The target was a putative transferase from Pseudomonadota, possibly just one domain of it, and the starting design was an 80-residue minibinder.

Target: MHVTHKSSYNPDGNPLTIGEDVTVGHKVMLHGCTIGNRVLVGMGSILLDGAIVEDDVMIGAGSLVPQNKRLESGYLYLGSPVKQIRPLSDEEEGWVTLFRE

Starting design: EERMFSLEAVKAALFILVGAELEFDENGEFRLRSTGGVASEEELRRIARLLREEGLERMRKNNERFSSRTLRRIFRHFFQ

Computed backbone of the complex, before any changes:
């Protein structure tokens, strides 16, 4: 799923908010979390209620973002549960916009 | 002007976004392996087919860079 425009979705009373230029890989589960702009979510990841993903974040494949976890802007996160791995490289920032059109 | 990416950037994207490791043998032929079981064998075969259609082996041999348009064609099937 790729979201070009900001959206909001609330199927169970916990809002799911997704910013612009967000790309979500196959087999990803999103539950009541807030996702900012220019975010890539790798295949098979799970984002739980109350998680906040700031702008310019990449979440690696198979990652688990726990409830109420905040992912800081400009970093790569990977793991189950996620750990902050390193700042995004210039090339990786290019990946964030890869699907913009 | 279209953004260009190195082969190493493509390898990183496969690993980070798909959970697939791209390897080349001594003959320049490639294969993919699933890391952590995230990508299924079927998904790996689809990625391999796309990489071959885009000329990955030729591009590696000639030290060519990958356009954003090419990468979008490879990855769009797993993110849309």
């Amino acid at each position: 799923m790729h979201v070009t425009h900001k959206s909001s979705y609330n199927p169970d009373g916990n809002p799911l908010t997704i910013g612009e230029d967000v790309t979500v890989g196959h087999k990803v589960m999103l539950h009541g979390c807030t996702i900012g702009n220019r975010v890539l979510v790798g295949m098979g990841s799970i984002l739980l209620d109350g998680a906040i993903v700031e702008d310019d974040v990449m979440i690696g494949a198979g990652s688990l973002v726990p409830q109420n976890k905040r992912l800081e802007s400009g970093y790569l996160y990977l793991g189950s549960p996620v750990k902050q791995i390193r700042p995004l490289s210039d090339e990786e920032e290019g990946w964030v916009t890869l699907f913009r059109e | 002007e279209e953004r260009m990416f190195s082969l190493e950037a493509v390898k990183a994207a496969l690993f980070i976004l798909v959970g697939a490791e791209l390897e080349f043998d001594e003959n320049g032929e490639f294969r993919l392996r699933s890391t952590g079981g995230v990508a299924s064998e079927e998904e790996l075969r689809r990625i391999a087919r796309l990489l071959r259609e885009e000329g990955l082996e030729r591009m590696r041999k000639n030290n060519e860079r990958f356009s954003s348009r090419t990468l979008r064609r490879i990855f769009r099937h797993f993110f849309q």

All structures and outcomes here were computed, with no affinity measured. The binder's first helix laid I16, L17 and V18 across target strand residues L40, M58 and L76 and loop residue M43. Its fourth helix and tail covered target L98, F99 and T23 through H26. Binder E43 and R65 formed salt bridges with target K27 and E91, respectively.

## Candidate 1: positions 53 and 65

The mutations were E to K at position 53, which had no steady target contact, and R to P at position 65, the loop partner of target E91. Predicted binding stayed level, so neither was kept. Neither new residue engaged the target, suggesting that this salt bridge was dispensable.

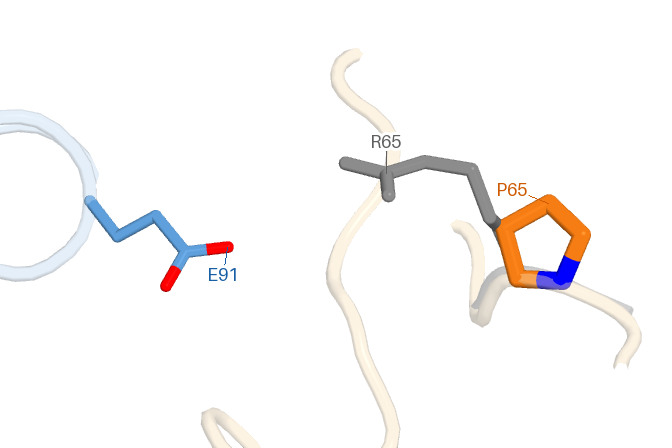
R to P at position 65 beside target E91, with the old side chain gray, the new one orange and target residues blue. Throughout, dashed lines are the polar contacts of just the one model drawn; the description keeps to bonds found in a majority of the models.

## Candidate 2: positions 12 and 35

A to R at position 12, in the first helix, came with T to V at loop position 35. Neither original residue had steady target contact. The pair was predicted to stabilize binding, and both were carried forward.

Binder R12 formed salt bridges with target E91 and E92 and rested against W95, despite the like charge of target R86 nearby. Binder R65 lost its bridge, and V35 stayed clear. Arginine's reach into an acidic patch was the likelier cause, though it wasn't tested alone.

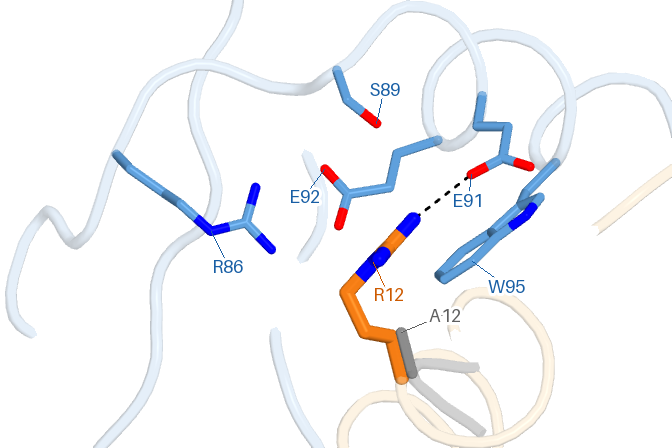
A to R at position 12, with target R86, E91, E92 and W95.

## Candidate 3: positions 43 and 65

E to Q at position 43 changed the second helix's partner for target K27, while R to P at position 65 replaced a residue now only grazing target E91. This form performed worse in the prediction than the best design so far.

Q43 merely brushed target M43, P65 made no steady contact, and binder V38 lost its backbone hydrogen bond to target K27. Since P65 had been tolerated earlier, the lost charge pairing was the main suspect.

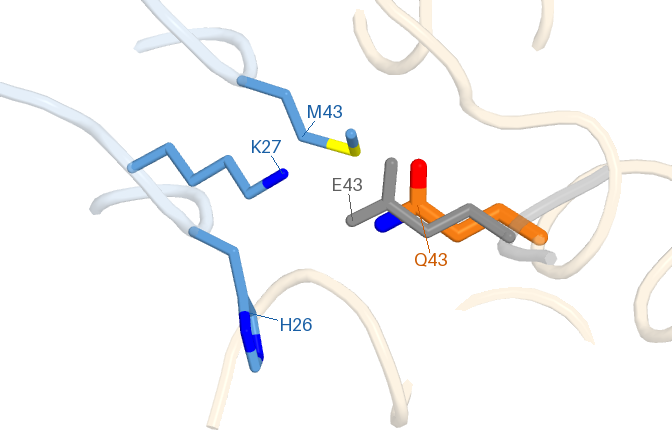
E to Q at position 43, with target H26, K27 and M43.

## Candidate 4: position 78

F to M at position 78 replaced a fourth-helix residue that lay against target M43 and shared a backbone hydrogen bond with target H26. The swap left predicted binding about equal and was not kept. Methionine preserved both interactions, so an aromatic ring appeared unnecessary.

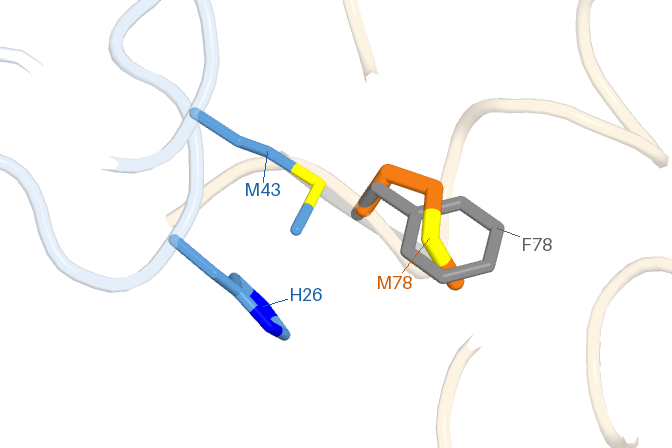
F to M at position 78, with target H26 and M43.

## Candidate 5: positions 12 and 38

R to N at position 12 replaced the partner of target E91, E92 and W95. V to K at position 38 changed a loop residue nestled against target M43 and A61, its backbone bonded to target K27. Predicted binding fell sharply.

N12 only skimmed target E92. K38 touched target A61 and hydrogen-bonded to its backbone, but lost M43 and K27. Losing the salt bridges or putting a charge in a nonpolar spot could each have contributed.

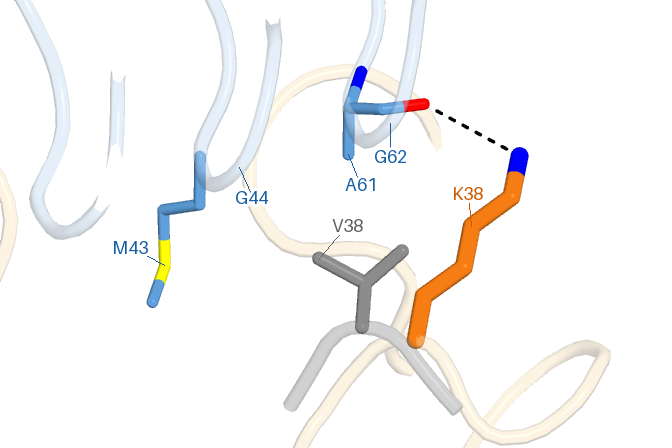
V to K at position 38, with target M43, G44, A61 and G62.

## Candidate 6: positions 3 and 80

R to K at position 3 altered a contact with target G94, and Q to I at position 80 altered a terminus grazing target M1 and H26. The pair was neutral for predicted binding and was dropped. K3 loosened its contact, while I80 met target M1 and bonded backbone to backbone with V24, perhaps a compensating gain.

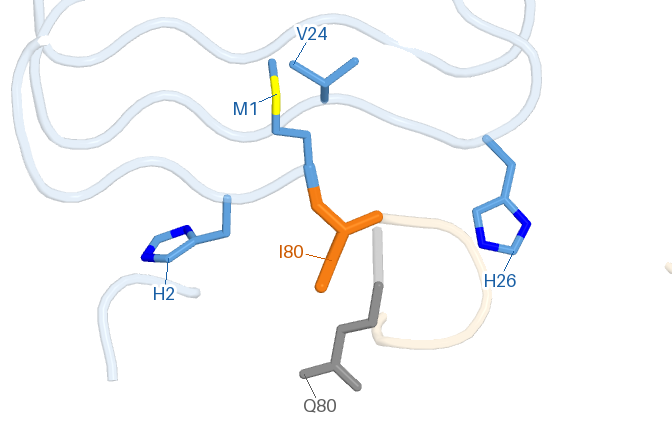
Q to I at position 80, with target M1, H2, V24 and H26.

## Candidate 7: position 9

A to E at position 9 changed a first-helix residue lightly touching target E91 and W95. It was modelled on a par with the best design so far, which stood. E9 pressed against target E91, and binder F5 lost that contact. Added contact may have offset the repulsion between acids.

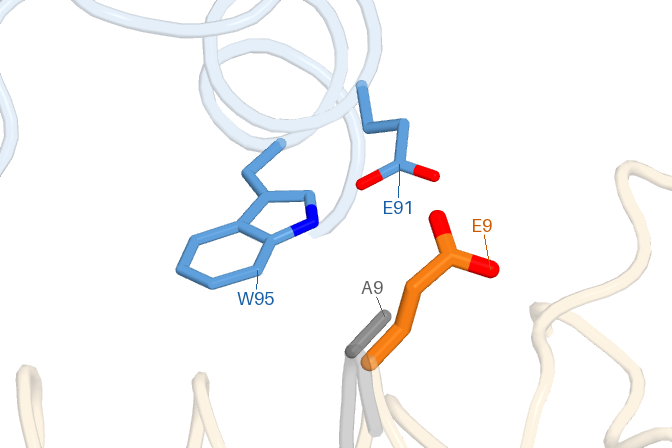
A to E at position 9, with target E91 and W95.

## Candidate 8: position 38

V to Y at position 38 tested the contact with target M43 and A61 on its own. Tyrosine gave a weaker predicted binder. It kept the backbone bond to target K27 and lay against A61 and G62, but left M43. Lysine had lost M43 too, suggesting that compact valine fitted better than long side chains.

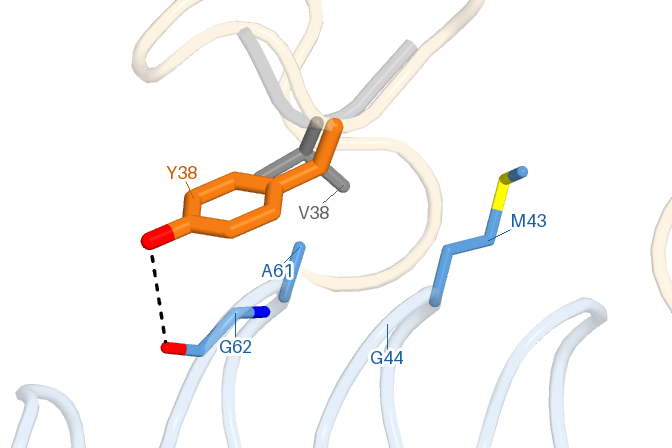
V to Y at position 38, with target M43, G44, A61 and G62.

## Candidate 9: position 76

R to V at position 76 replaced a fourth-helix residue just brushing target F99. Predicted binding moved neither way, and arginine stayed. Valine made the same marginal contact, so this side chain probably contributed little at that stage.

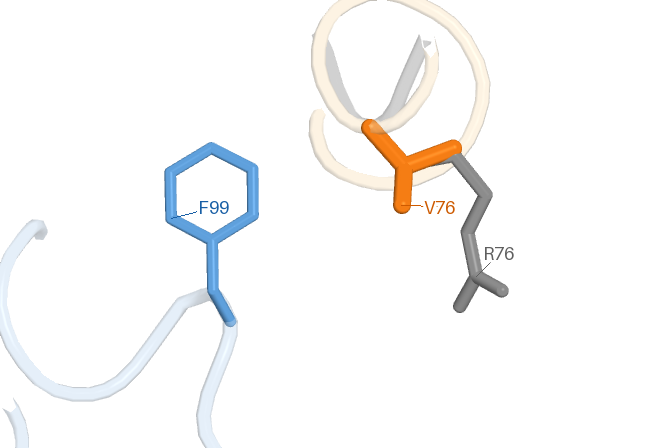
R to V at position 76, with target F99.

## Candidate 10: position 77

H to P at position 77 changed a fourth-helix residue whose backbone hydrogen-bonded to target H26. The computed verdict was stabilizing for binding, and proline was carried forward. That bond persisted, while binder R12 lost its bridge to target E92. The contacts didn't explain the gain, though proline may have stiffened the backbone in a useful shape.

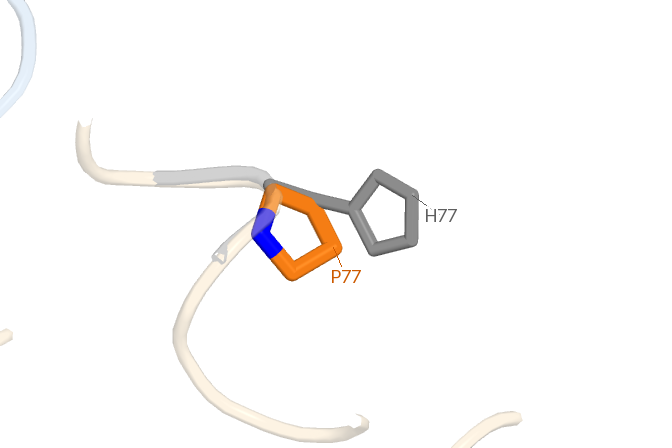
H to P at position 77, with no target residue close enough to be drawn.

## Candidate 11: positions 13 and 17

A to G at position 13 came with L to M at position 17. A13 had rested on target W95, while L17 touched target L40 and shared a backbone bond with M43. This form was predicted to outperform the best design so far and replaced it.

G13 hardly reached target W95, but M17 kept leucine's contacts and added target M58 and W95. Binder L71 also gained W95, while R12 and I16 lost it, and binder R3 gained a salt bridge to target D90. Glycine may have made room for flexible methionine to fill the hydrophobic patch, but neither was tested separately.

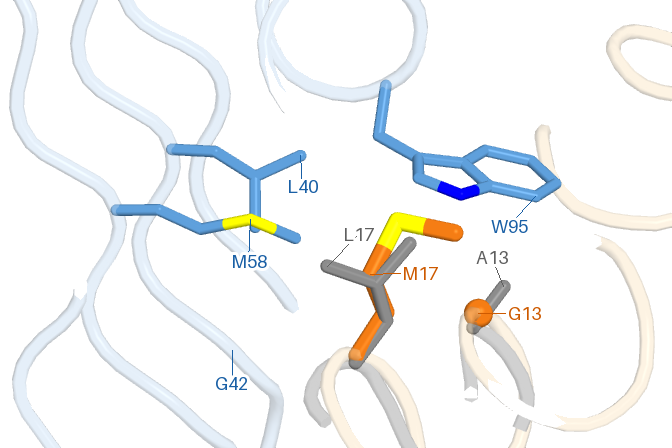
L to M at position 17 and A to G at position 13, with target L40, G42, M58 and W95.

## Candidate 12: position 39

A to T at position 39 enlarged a loop residue grazing target K27. The swap weakened predicted binding. Threonine touched K27 just as faintly, and the bridge from binder R3 to target D90 disappeared. Nothing in the local contacts explained the decline.

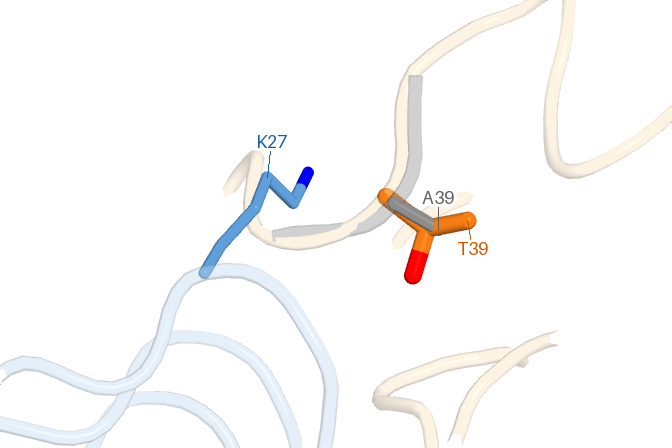
A to T at position 39, with target K27.

## Candidate 13: positions 45 and 75

R to E at position 45, without steady target contact, accompanied F to L at position 75, which leaned on target W95. Predicted binding held steady, and neither was kept. E45 stayed clear, and L75 only skimmed target W95, L98 and F99, suggesting that the ring's closer contact was not essential.

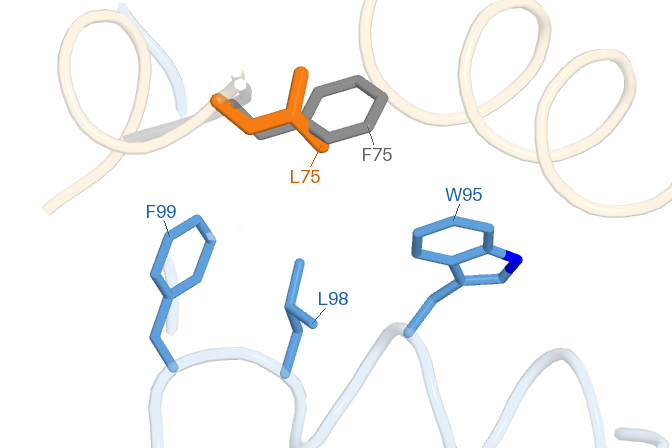
F to L at position 75, with target W95, L98 and F99.

## Candidate 14: position 71

L to M at position 71 replaced a fourth-helix residue set against target W95 and L98. It was predicted to be strongly destabilizing for binding.

M71 kept only L98. Binder R12 and I16 regained target W95, but F75 lost it, M17 lost target M58, and R3 lost its salt bridge. Branched leucine probably held this hydrophobic cluster in an arrangement that unbranched methionine could not support.

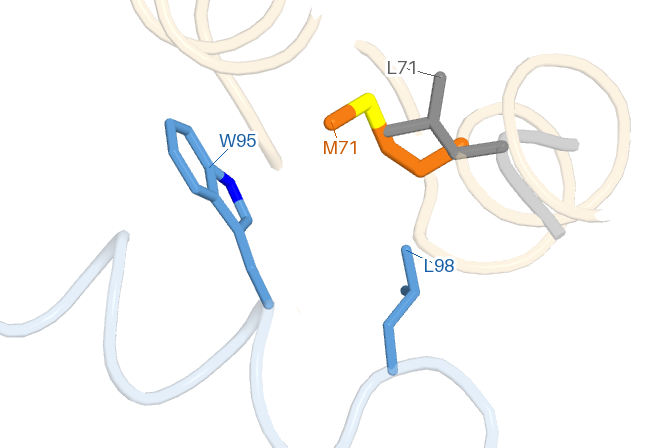
L to M at position 71, with target W95 and L98.

## Candidate 15: positions 36 and 75

G to N at position 36, a loop site without steady target contact, was paired with F to L at position 75, the neighbor of target W95. In the model this matched the best design so far, which remained. N36 stayed clear and L75 again made only glancing contacts, supporting some tolerance at position 75.

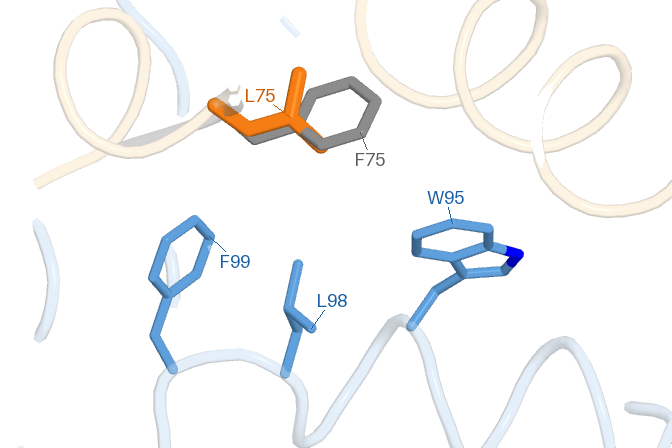
F to L at position 75, with target W95, L98 and F99.

## Candidate 16: positions 43 and 68

E to D at position 43 shortened the partner of target K27, and S to A at position 68 changed a fourth-helix residue grazing target L98. The swaps left a weaker predicted binder.

D43 kept the salt bridge and A68 still grazed L98, but binder R3 lost its bridge to target D90. The shorter acid may have needed the binder to shift, although the pairing left the cause uncertain.

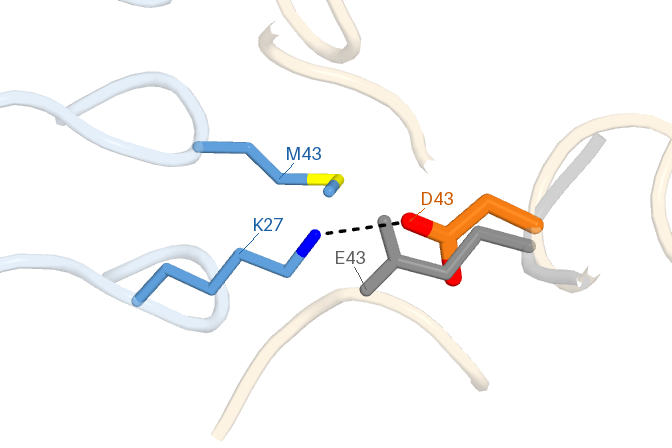
E to D at position 43, with target K27 and M43.

## Candidate 17: positions 2 and 71

E to D at position 2, without steady target contact, accompanied L to M at position 71, against target W95 and L98. Predicted binding went down. D2 stayed clear, while M71 again lost W95 and disturbed the same cluster. Methionine was the likely cause, having hurt the prediction alone.

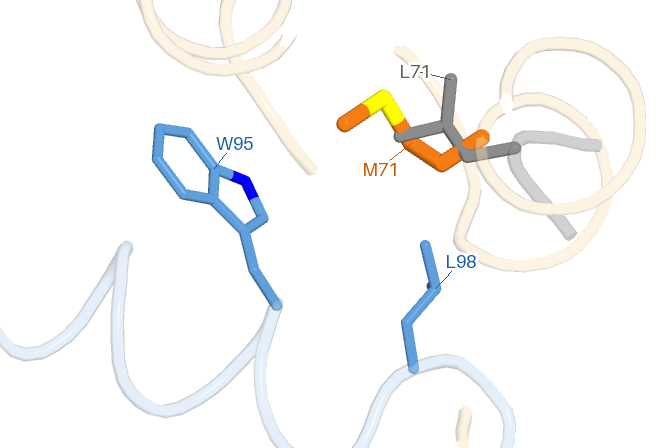
L to M at position 71, with target W95 and L98.

## Candidate 18: positions 36 and 68

G to N at position 36, clear of the target, joined S to A at position 68, at the edge of target L98. The predicted effect was neutral, and neither was kept. Contacts were unchanged, which pointed to aspartate as the likelier problem in candidate 16.

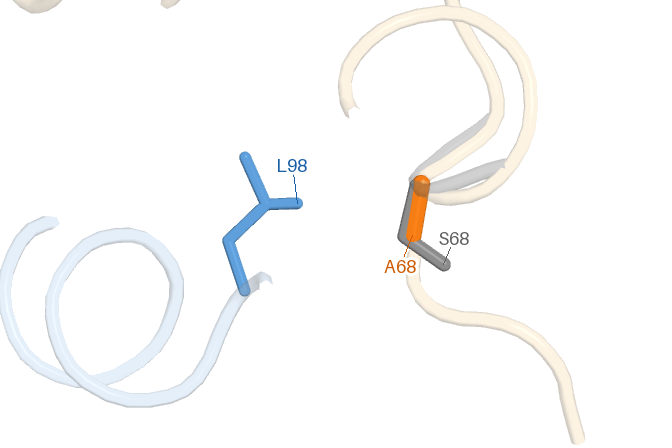
S to A at position 68, with target L98.

## The resulting design

The best design overall was candidate 11, carrying R12, G13, M17, V35 and P77. It was predicted to bind far better than the start, with a confidently modelled interface.

Final design: EERMFSLEAVKRGLFIMVGAELEFDENGEFRLRSVGGVASEEELRRIARLLREEGLERMRKNNERFSSRTLRRIFRPFFQ

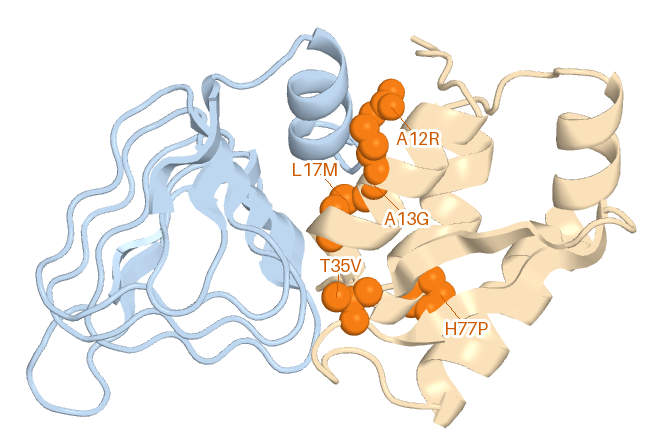
The final complex, with the target pale blue, the binder pale orange and side chains that differ from the start as orange spheres.

The predictions favored well-fitted hydrophobic side chains over target L40, M43, M58, W95 and L98. On the binder, that meant leucine at 71, compact valine at 38, and methionine at 17 together with glycine at 13. Binder I16, V18 and F79 also carried contacts but were never varied.

Around that core, they favored arginine at 12 facing target E91, glutamate at 43 facing target K27, and proline at 77 within the stretch making backbone bonds to target H26. Binder positions 75 and 78 tolerated leucine and methionine, respectively.

The choices to avoid, by these predictions, were methionine at 71, tyrosine at 38 and threonine at 39. Asparagine at 12, lysine at 38, and glutamine or aspartate at 43 also looked unfavorable, though each was tested only alongside another mutation.